# Nanobody design against plastocyanin

The target was plastocyanin from an unclassified Candidatus Nitrotoga, possibly a single domain of it.

Target sequence: MGLAAISMTVSAAPNEASGEYHATRKPITVTIDAFQFQPDKIRIKRGQSVIFINKDEVPHTVTPDKNAHFVPSGIIKGGEQHEVLFDSAGVQNYSCDFHPSMRGRVIVK

Starting nanobody, numbered sequentially like the target: DVQLVESGGGLVQPGGSLRLSCAASESIFRGNIMAWYRQGPGEQRELVAVILVNGKPLYADSVKGRFTISRDNAKNMVYLLMSNLRPEDTAVYYCNRLMGSPWGQGTQVTVSS

This is the structural model for those sequences.
């Protein structure tokens, strides 16, 4: 009867691979607070990443709108953060899948 | 009246698979975003996967590529297909509408060698 096996053999947390990149540029942050992206409009250079920090207790997403081209964040749980890479030039509008009125914009040059 | 019934849990070895089922009342299910959560020993309940009304699935990073959420609107059912299970997936799994209450009893998943 294998009750609640302690997972001592699973090595480092899955996020170690995501943390291996070296910061060659100053990180840019957007805070998600009170169902708003803050700031809701930013300008960055192509190839920069943005860290979205969810200060709400509920989950959110950073999801590309119709003409935006970036890999979506997926679920960002309350109190967590997620890095999103913007490698396509142009206006990258986005929204939250759970709260469609939550919108933001990244202008990539 | 029973509103949420989770089933399909069990004991499996690492690398194994399980398919969880959730029977929800129409009032919980109809028109709502549905989700699976889990609560491991000594942990807070955490969101695992979400399925939007339009059928789009979303996943927590810890389960992407291994878990698949789906829904059957005719039967008010939500499913979670779990593959390549790991010991850290050991938890009681619950379904609900996103951010909903109250909770069902959940179904225990134990991944152990």
């Amino acid at each position: 009867m294998g009750l609640a096996a302690i997972s001592m053999t699973v090595s480092a947390a899955p996020n170690e691979a995501s943390g291996e990149y070296h910061a060659t540029r100053k990180p840019i942050t957007v805070t998600i607070d009170a169902f708003q992206f803050q700031p809701d409009k930013i300008r960055i250079k192509r190839g920069q990443s943005v860290i979205f920090i969810n200060k709400d207790e509920v989950p959110h997403t950073v999801t590309p709108d119709k003409n935006a081209h970036f890999v979506p964040s997926g679920i960002i749980k309350g109190g967590e953060q997620h890095e999103v890479l913007f490698d396509s030039a142009g206006v990258q509008n986005y929204s939250c899948d759970f709260h469609p009125s939550m919108r933001g914009r990244v202008i990539v040059k | 009246d029973v509103q949420l019934v989770e089933s399909g849990g069990g004991l499996v070895q690492p690398g194994g698979s399980l398919r969880l089922s959730c029977a929800a009342s129409e009032s919980i299910f109809r028109g709502n975003i549905m989700a699976w959560y889990r609560q491991g020993p000594g942990e807070q309940r955490e969101l695992v996967a979400v399925i939007l009304v339009n059928g789009k699935p979303l996943y927590a990073d810890s389960v992407k590529g291994r878990f698949t959420i789906s829904r059957d609107n005719a039967k008010n059912m939500v499913y979670l297909l779990m593959s390549n299970l790991r010991p850290e997936d050991t938890a009681v799994y619950y379904c609900n509408r996103l951010m909903g209450s109250p909770w069902g009893q959940g179904t225990q998943v134990t991944v152990s060698s």

All structures and binding effects described here were computed, and none were measured.

## Trial 1: Leu98Gly

Leu98, in the binder's CDR3, lay against the target's Phe98. The Leu98Gly variant was predicted to bind worse than the starting design, which remained the working design. No reliable pose emerged, but losing the side chain probably removed nonpolar cover from the target's ring.

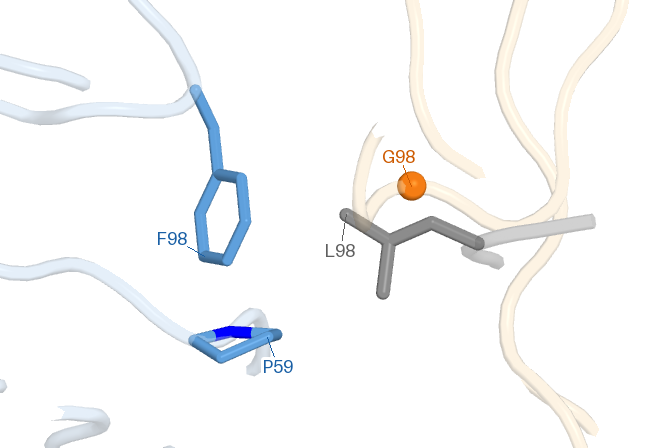
Leu98Gly near target Pro59 and Phe98, with the old side chain gray, the new one orange and target residues blue. Throughout, dashed lines are the polar contacts of just the one model drawn; only those that persist from model to model count as bonds in the text.

## Trial 2: Ile33Val and Val50Thr

The binder's Ile33 (CDR1) touched target Phe98, and its Val50 (CDR2) touched target Ile75 and Phe98. All told, the variant was predicted to bind more weakly and was dropped. Its placement was uncertain. Either a shorter side chain at 33 or a hydroxyl at 50 could have disturbed the hydrophobic packing.

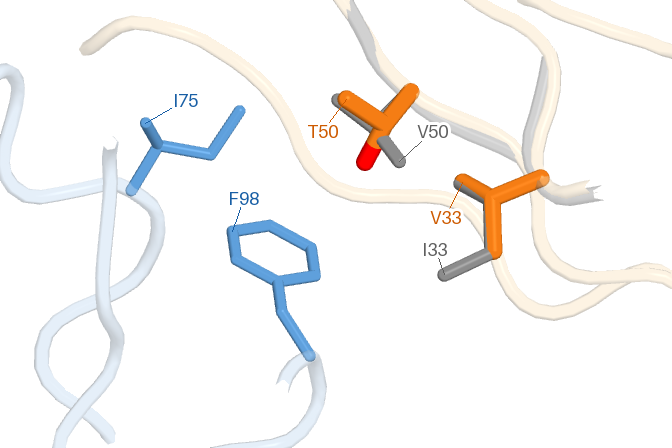
Ile33Val and Val50Thr overlaid on the earlier pose, with target Ile75 and Phe98.

## Trial 3: Leu58Asn

Leu58, in the binder's CDR2, contacted target Ile75, Asp97 and Phe98. Once Leu58Asn was made, the modelled grip was far looser, so leucine stayed. No dependable complex was obtained. Asparagine is about leucine's size, so its polar amide was the likely problem among mostly nonpolar neighbours.

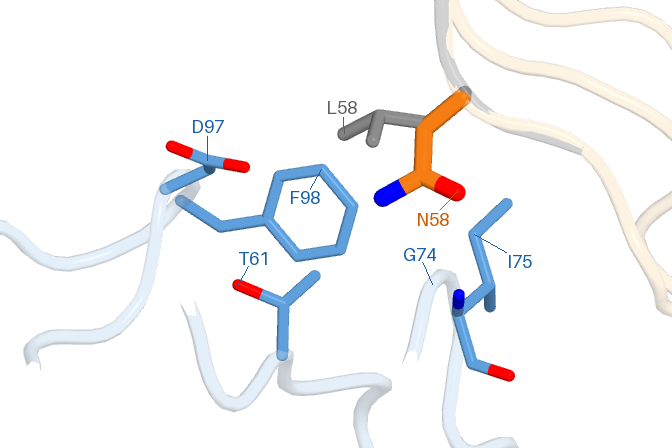
Leu58Asn overlaid on the earlier pose, with target Ile75, Asp97 and Phe98.

## Trial 4: Leu58Pro and Leu98Phe

Both binder leucines touched target Phe98, and Leu58 also reached Ile75 and Asp97. This pair was predicted to bind far worse and was discarded. The new contacts were unresolved. Proline may have distorted the CDR2 backbone, though the larger ring at binder position 98 could also have contributed.

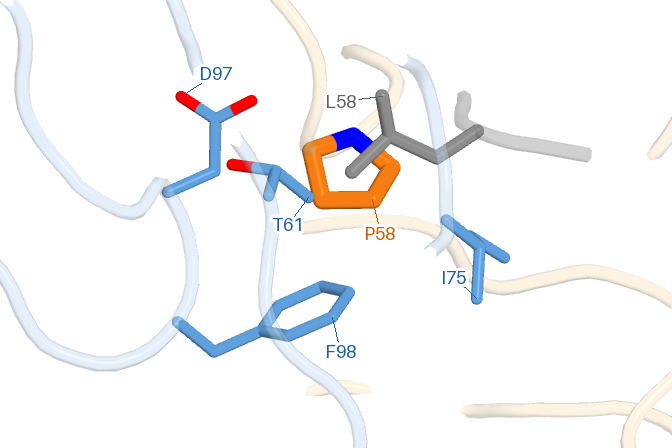
Leu58Pro overlaid on the earlier pose, with target Ile75, Asp97 and Phe98.

## Trial 5: Leu98Arg

Arginine replaced the binder leucine that linked CDR3 to target Phe98. Overall, computed binding was weaker, and the mutation was not kept. Without a trustworthy pose, one possible explanation was the cost of burying a charge beside the target's nonpolar ring.

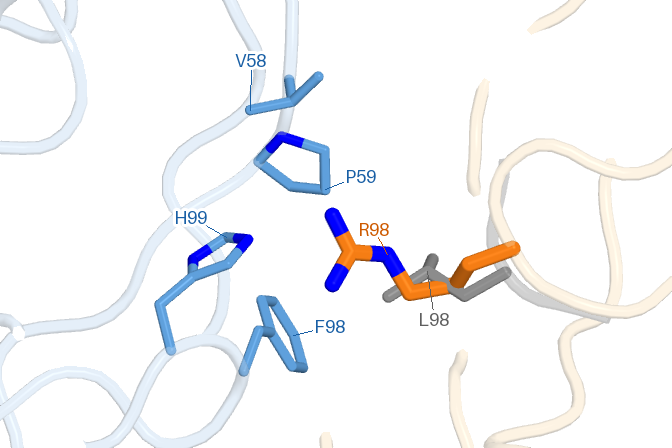
Leu98Arg overlaid on the earlier pose, with target Val58, Pro59, Phe98 and His99.

## Trial 6: Tyr59Arg and Leu98Phe

The binder's Tyr59 (CDR2) only grazed target Ile75, while its Leu98 rested on target Phe98. With both mutations made, the expected grip was looser, and the working design stood. The variant could not be placed reliably. Both losing pairs with Leu98Phe were consistent with a poorly fitting ring, but neither isolated it.

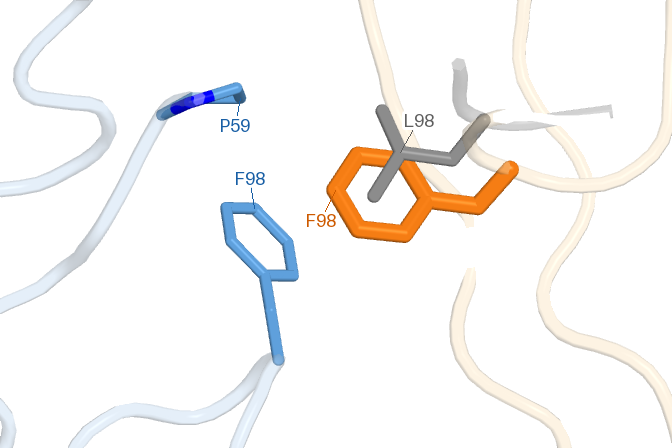
Leu98Phe with target Pro59 and Phe98.

## Trial 7: Leu58Ser

Serine replaced the binder leucine spanning target Ile75, Asp97 and Phe98. The variant was predicted to bind worse and was set aside. Its pose was uncertain. Like asparagine, serine probably offered too little nonpolar surface, although nothing showed why its penalty was milder.

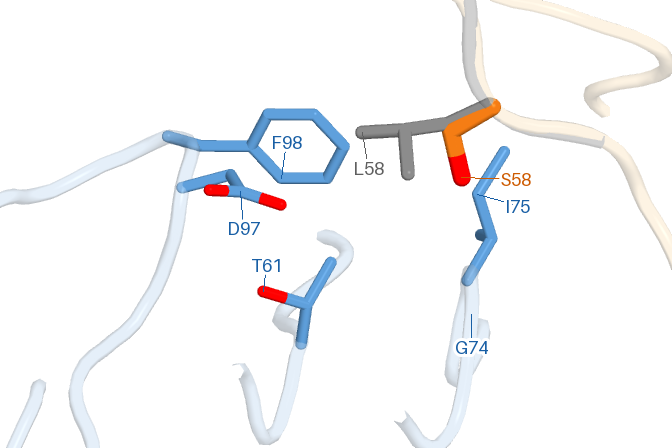
Leu58Ser overlaid on the earlier pose, with target Ile75, Asp97 and Phe98.

## Trial 8: Lys56Phe and Leu98Ile

The binder's Lys56 (CDR2) formed a salt bridge with target Asp97, and its Leu98 touched target Phe98. Taken together, the mutations gave much weaker predicted binding and were rejected. No clear arrangement emerged. Phenylalanine cannot form a salt bridge, and isoleucine's branching may also have altered the packing.

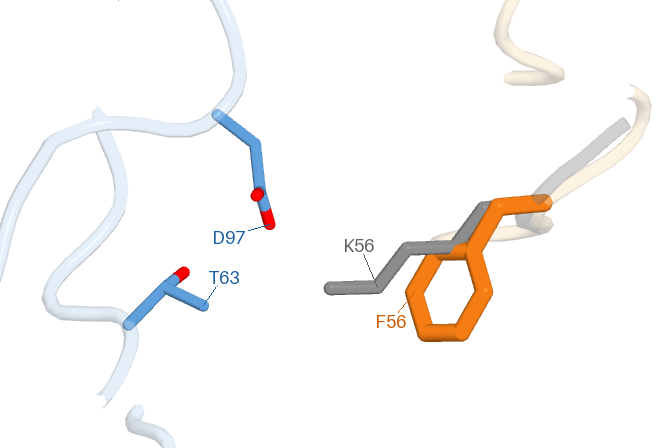
Lys56Phe overlaid on the earlier pose, with target Thr63 and Asp97.

## Trial 9: Leu52Arg and Leu58Phe

Both of these binder CDR2 leucines touched target Asp97 and Phe98, with Leu58 also meeting Ile75. After the two mutations, the modelled hold was far looser, and neither was kept. The contacts could not be established. Arginine may have suited the surface of Phe98 poorly, but its effect could not be separated from that of Leu58Phe.

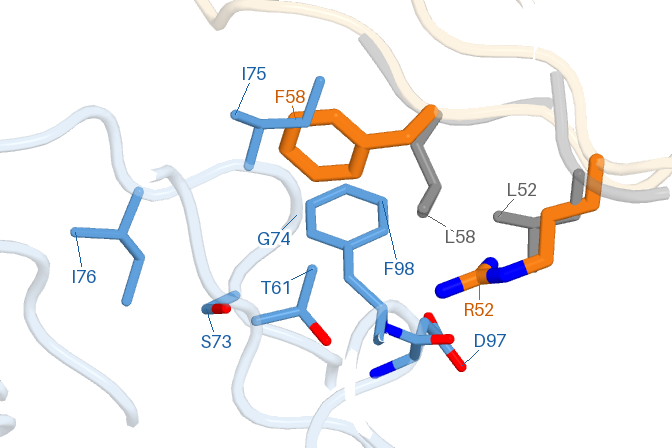
Leu52Arg and Leu58Phe overlaid on the earlier pose, with target Ile75, Asp97 and Phe98.

## Trial 10: Leu52Val

The binder's Leu52 lay against target Asp97 and Phe98. The Leu52Val variant was predicted to bind far worse, so leucine remained. No convincing pose was found. Valine is still hydrophobic, which suggested that leucine's reach or shape mattered.

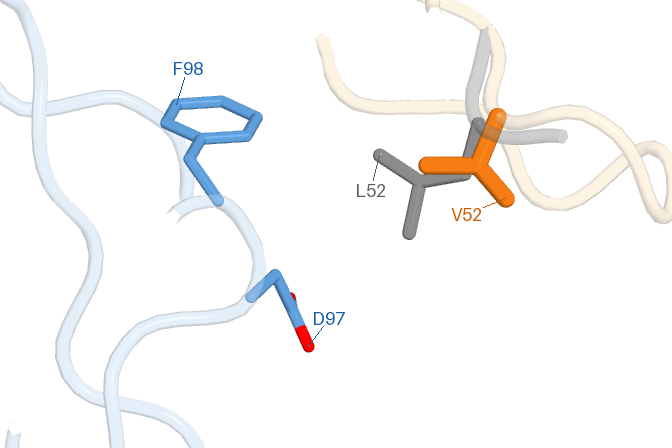
Leu52Val overlaid on the earlier pose, with target Asp97 and Phe98.

## Trial 11: Lys56Pro and Leu58Val

The binder's Lys56 paired with target Asp97, while its Leu58 touched Ile75, Asp97 and Phe98. In sum, computed binding was weaker, and the pair was dropped. With the pose unresolved, the lost charge, a constrained backbone and valine's shorter reach were all plausible causes.

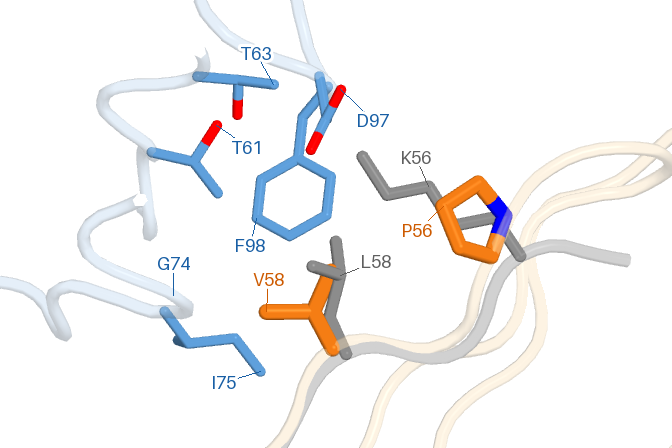
Lys56Pro and Leu58Val overlaid on the earlier pose, with target Ile75, Asp97 and Phe98.

## Trial 12: Lys56Glu

This mutation reversed the charge of the binder's salt-bridge partner for target Asp97. Once it was made, the predicted grip loosened, so lysine stayed. The complex could not be modelled with confidence, but an attraction had probably given way to repulsion between two carboxylates.

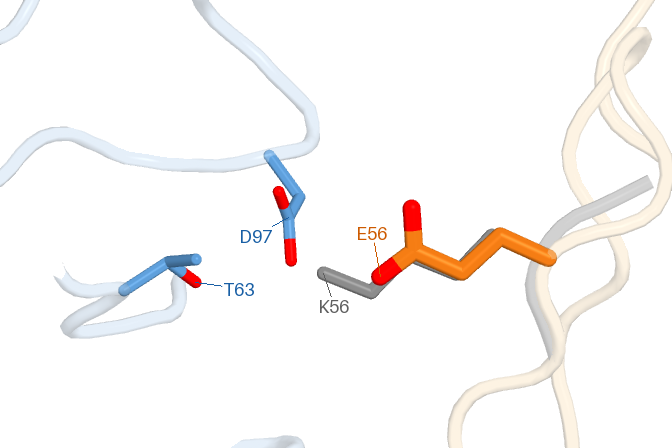
Lys56Glu overlaid on the earlier pose, with target Thr63 and Asp97.

## Trial 13: Leu58Ile and Leu98Ala

The binder's Leu58 and Leu98 both contacted target Phe98, with Leu58 extending to Ile75 and Asp97. The variant was expected to bind worse and was discarded. Its contacts were uncertain. Alanine may have left a gap, as glycine presumably did, while isoleucine's contribution was unknown.

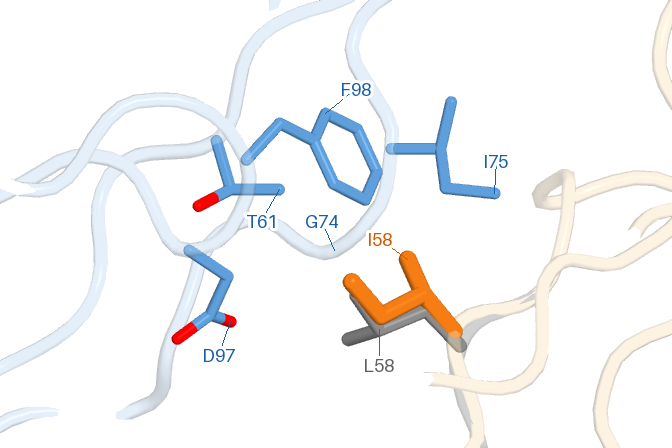
Leu58Ile overlaid on the earlier pose, with target Ile75, Asp97 and Phe98.

## Trial 14: Leu52Tyr

Tyrosine replaced the binder leucine beside target Asp97 and Phe98. All told, predicted binding was much weaker, and the working design was unchanged. No reliable pose emerged. Since both smaller and larger replacements had lost heavily, the site seemed to require a close fit.

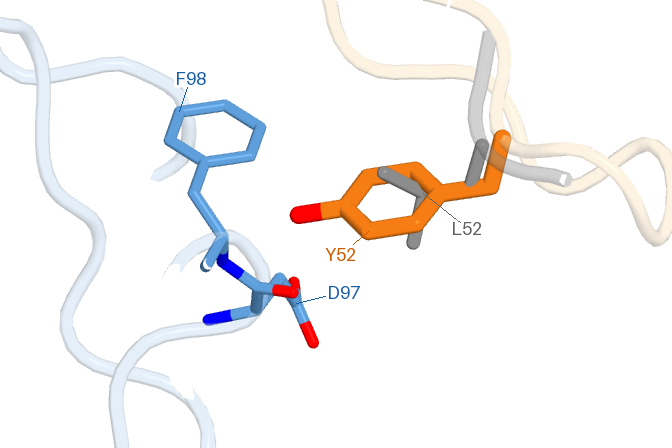
Leu52Tyr overlaid on the earlier pose, with target Asp97 and Phe98.

## Trial 15: Val50Ser

The binder's Val50 sat against target Ile75 and Phe98. With Val50Ser in place, the computed grip was far looser, and valine was retained. The variant's placement was unclear. A small polar side chain probably served these hydrophobic neighbours poorly, consistent with the earlier pair containing Val50Thr.

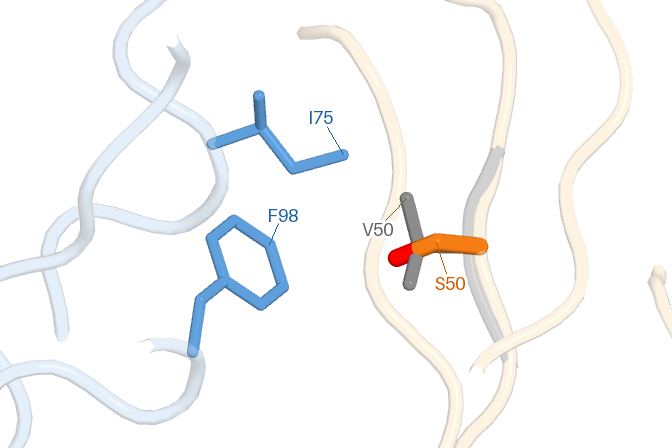
Val50Ser overlaid on the earlier pose, with target Ile75 and Phe98.

## Trial 16: Tyr59Ile

The binder's Tyr59 made only marginal contact with target Ile75. The Tyr59Ile variant was predicted to bind better and became the working design. Ile59 also just brushed Ile75, while binder Leu98 gained a contact with target Pro59. The local contacts did not explain the gain, which may have come from a small shift in how the binder sat.

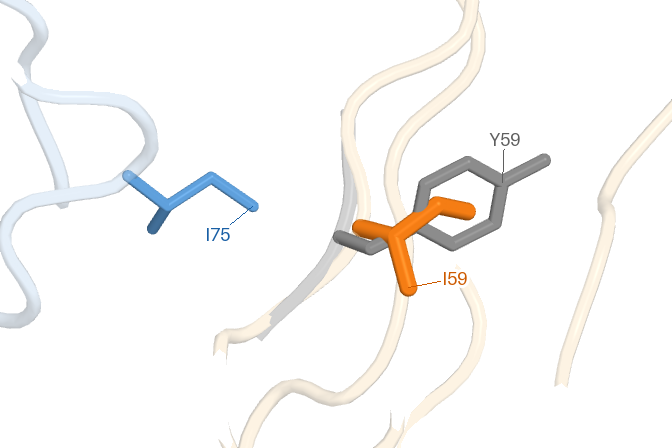
Tyr59Ile near target Ile75, with the old binder overlaid on the new pose.

## Trial 17: Lys56Arg and Leu58Phe

In the working design, now carrying Ile59, Lys56 paired with target Asp97 and Leu58 touched target Ile75, Asp97 and Phe98. Together, the mutations gave far weaker predicted binding and were not adopted. No dependable pose was obtained. Arginine kept the positive charge, so its bulkier tip, alone or next to the new ring, may have fitted badly.

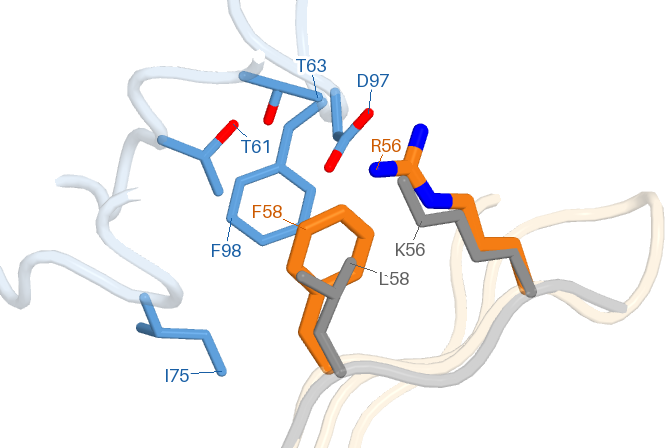
Lys56Arg and Leu58Phe overlaid on the earlier pose, with target Thr63, Ile75, Asp97 and Phe98.

## Trial 18: Leu58Phe and Met99Glu

The binder's Leu58 touched target Ile75, Asp97 and Phe98, and its Met99 (CDR3) touched target Val58 and Pro59. Once both mutations were made, the modelled grip was tighter, and the variant became the working design.

Binder Phe58 kept leucine's partners and added target Thr61. Glu99 still touched target Val58 and formed a hydrogen bond with His99, although neither it nor binder Leu98 now contacted target Pro59. Broader packing, the hydrogen bond or both could explain the gain. The earlier losses with Leu58Phe therefore probably depended on the accompanying arginines.

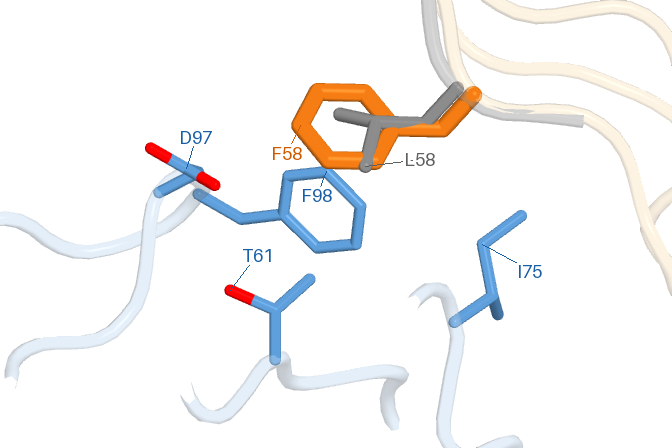
Leu58Phe with target Thr61, Ile75, Asp97 and Phe98.

## The best design

The best design carried Leu58Phe, Tyr59Ile and Met99Glu. It was predicted to bind far better than the start, with moderate confidence in the modelled interface.

Final sequence: DVQLVESGGGLVQPGGSLRLSCAASESIFRGNIMAWYRQGPGEQRELVAVILVNGKPFIADSVKGRFTISRDNAKNMVYLLMSNLRPEDTAVYYCNRLEGSPWGQGTQVTVSS

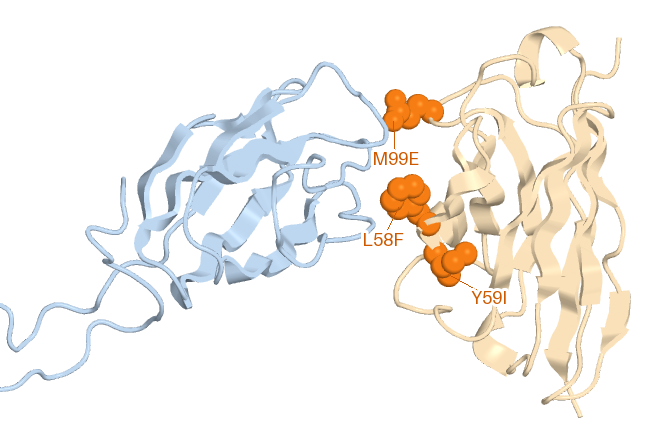
The final complex, with the target pale blue, the binder pale orange and side chains that differ from the start as orange spheres.

## What the predictions favored

The predictions favored close hydrophobic packing around Phe98 in the target's loops, supplied by binder Ile33, Val50, Leu52, Phe58 and Leu98. Position 52 preferred leucine to both valine and tyrosine. Position 58 suited a large nonpolar side chain, and the smaller isoleucine outperformed tyrosine at binder position 59.

Polar contacts complemented this patch: binder Lys56 with target Asp97, and binder Glu99 with target His99, though Glu99 was only tested alongside Phe58. In the framework, Glu46 formed a salt bridge with target Lys77, while Leu47 touched target Pro59 and Ile75 and made a backbone hydrogen bond to Lys77. Neither was varied.

The changes to avoid, according to the predictions, were small polar residues at binder positions 50 and 58, glycine or arginine at 98, and a negative charge at 56. Every variant that replaced Leu52, Lys56 or Leu98 ranked lower, although many carried a second mutation.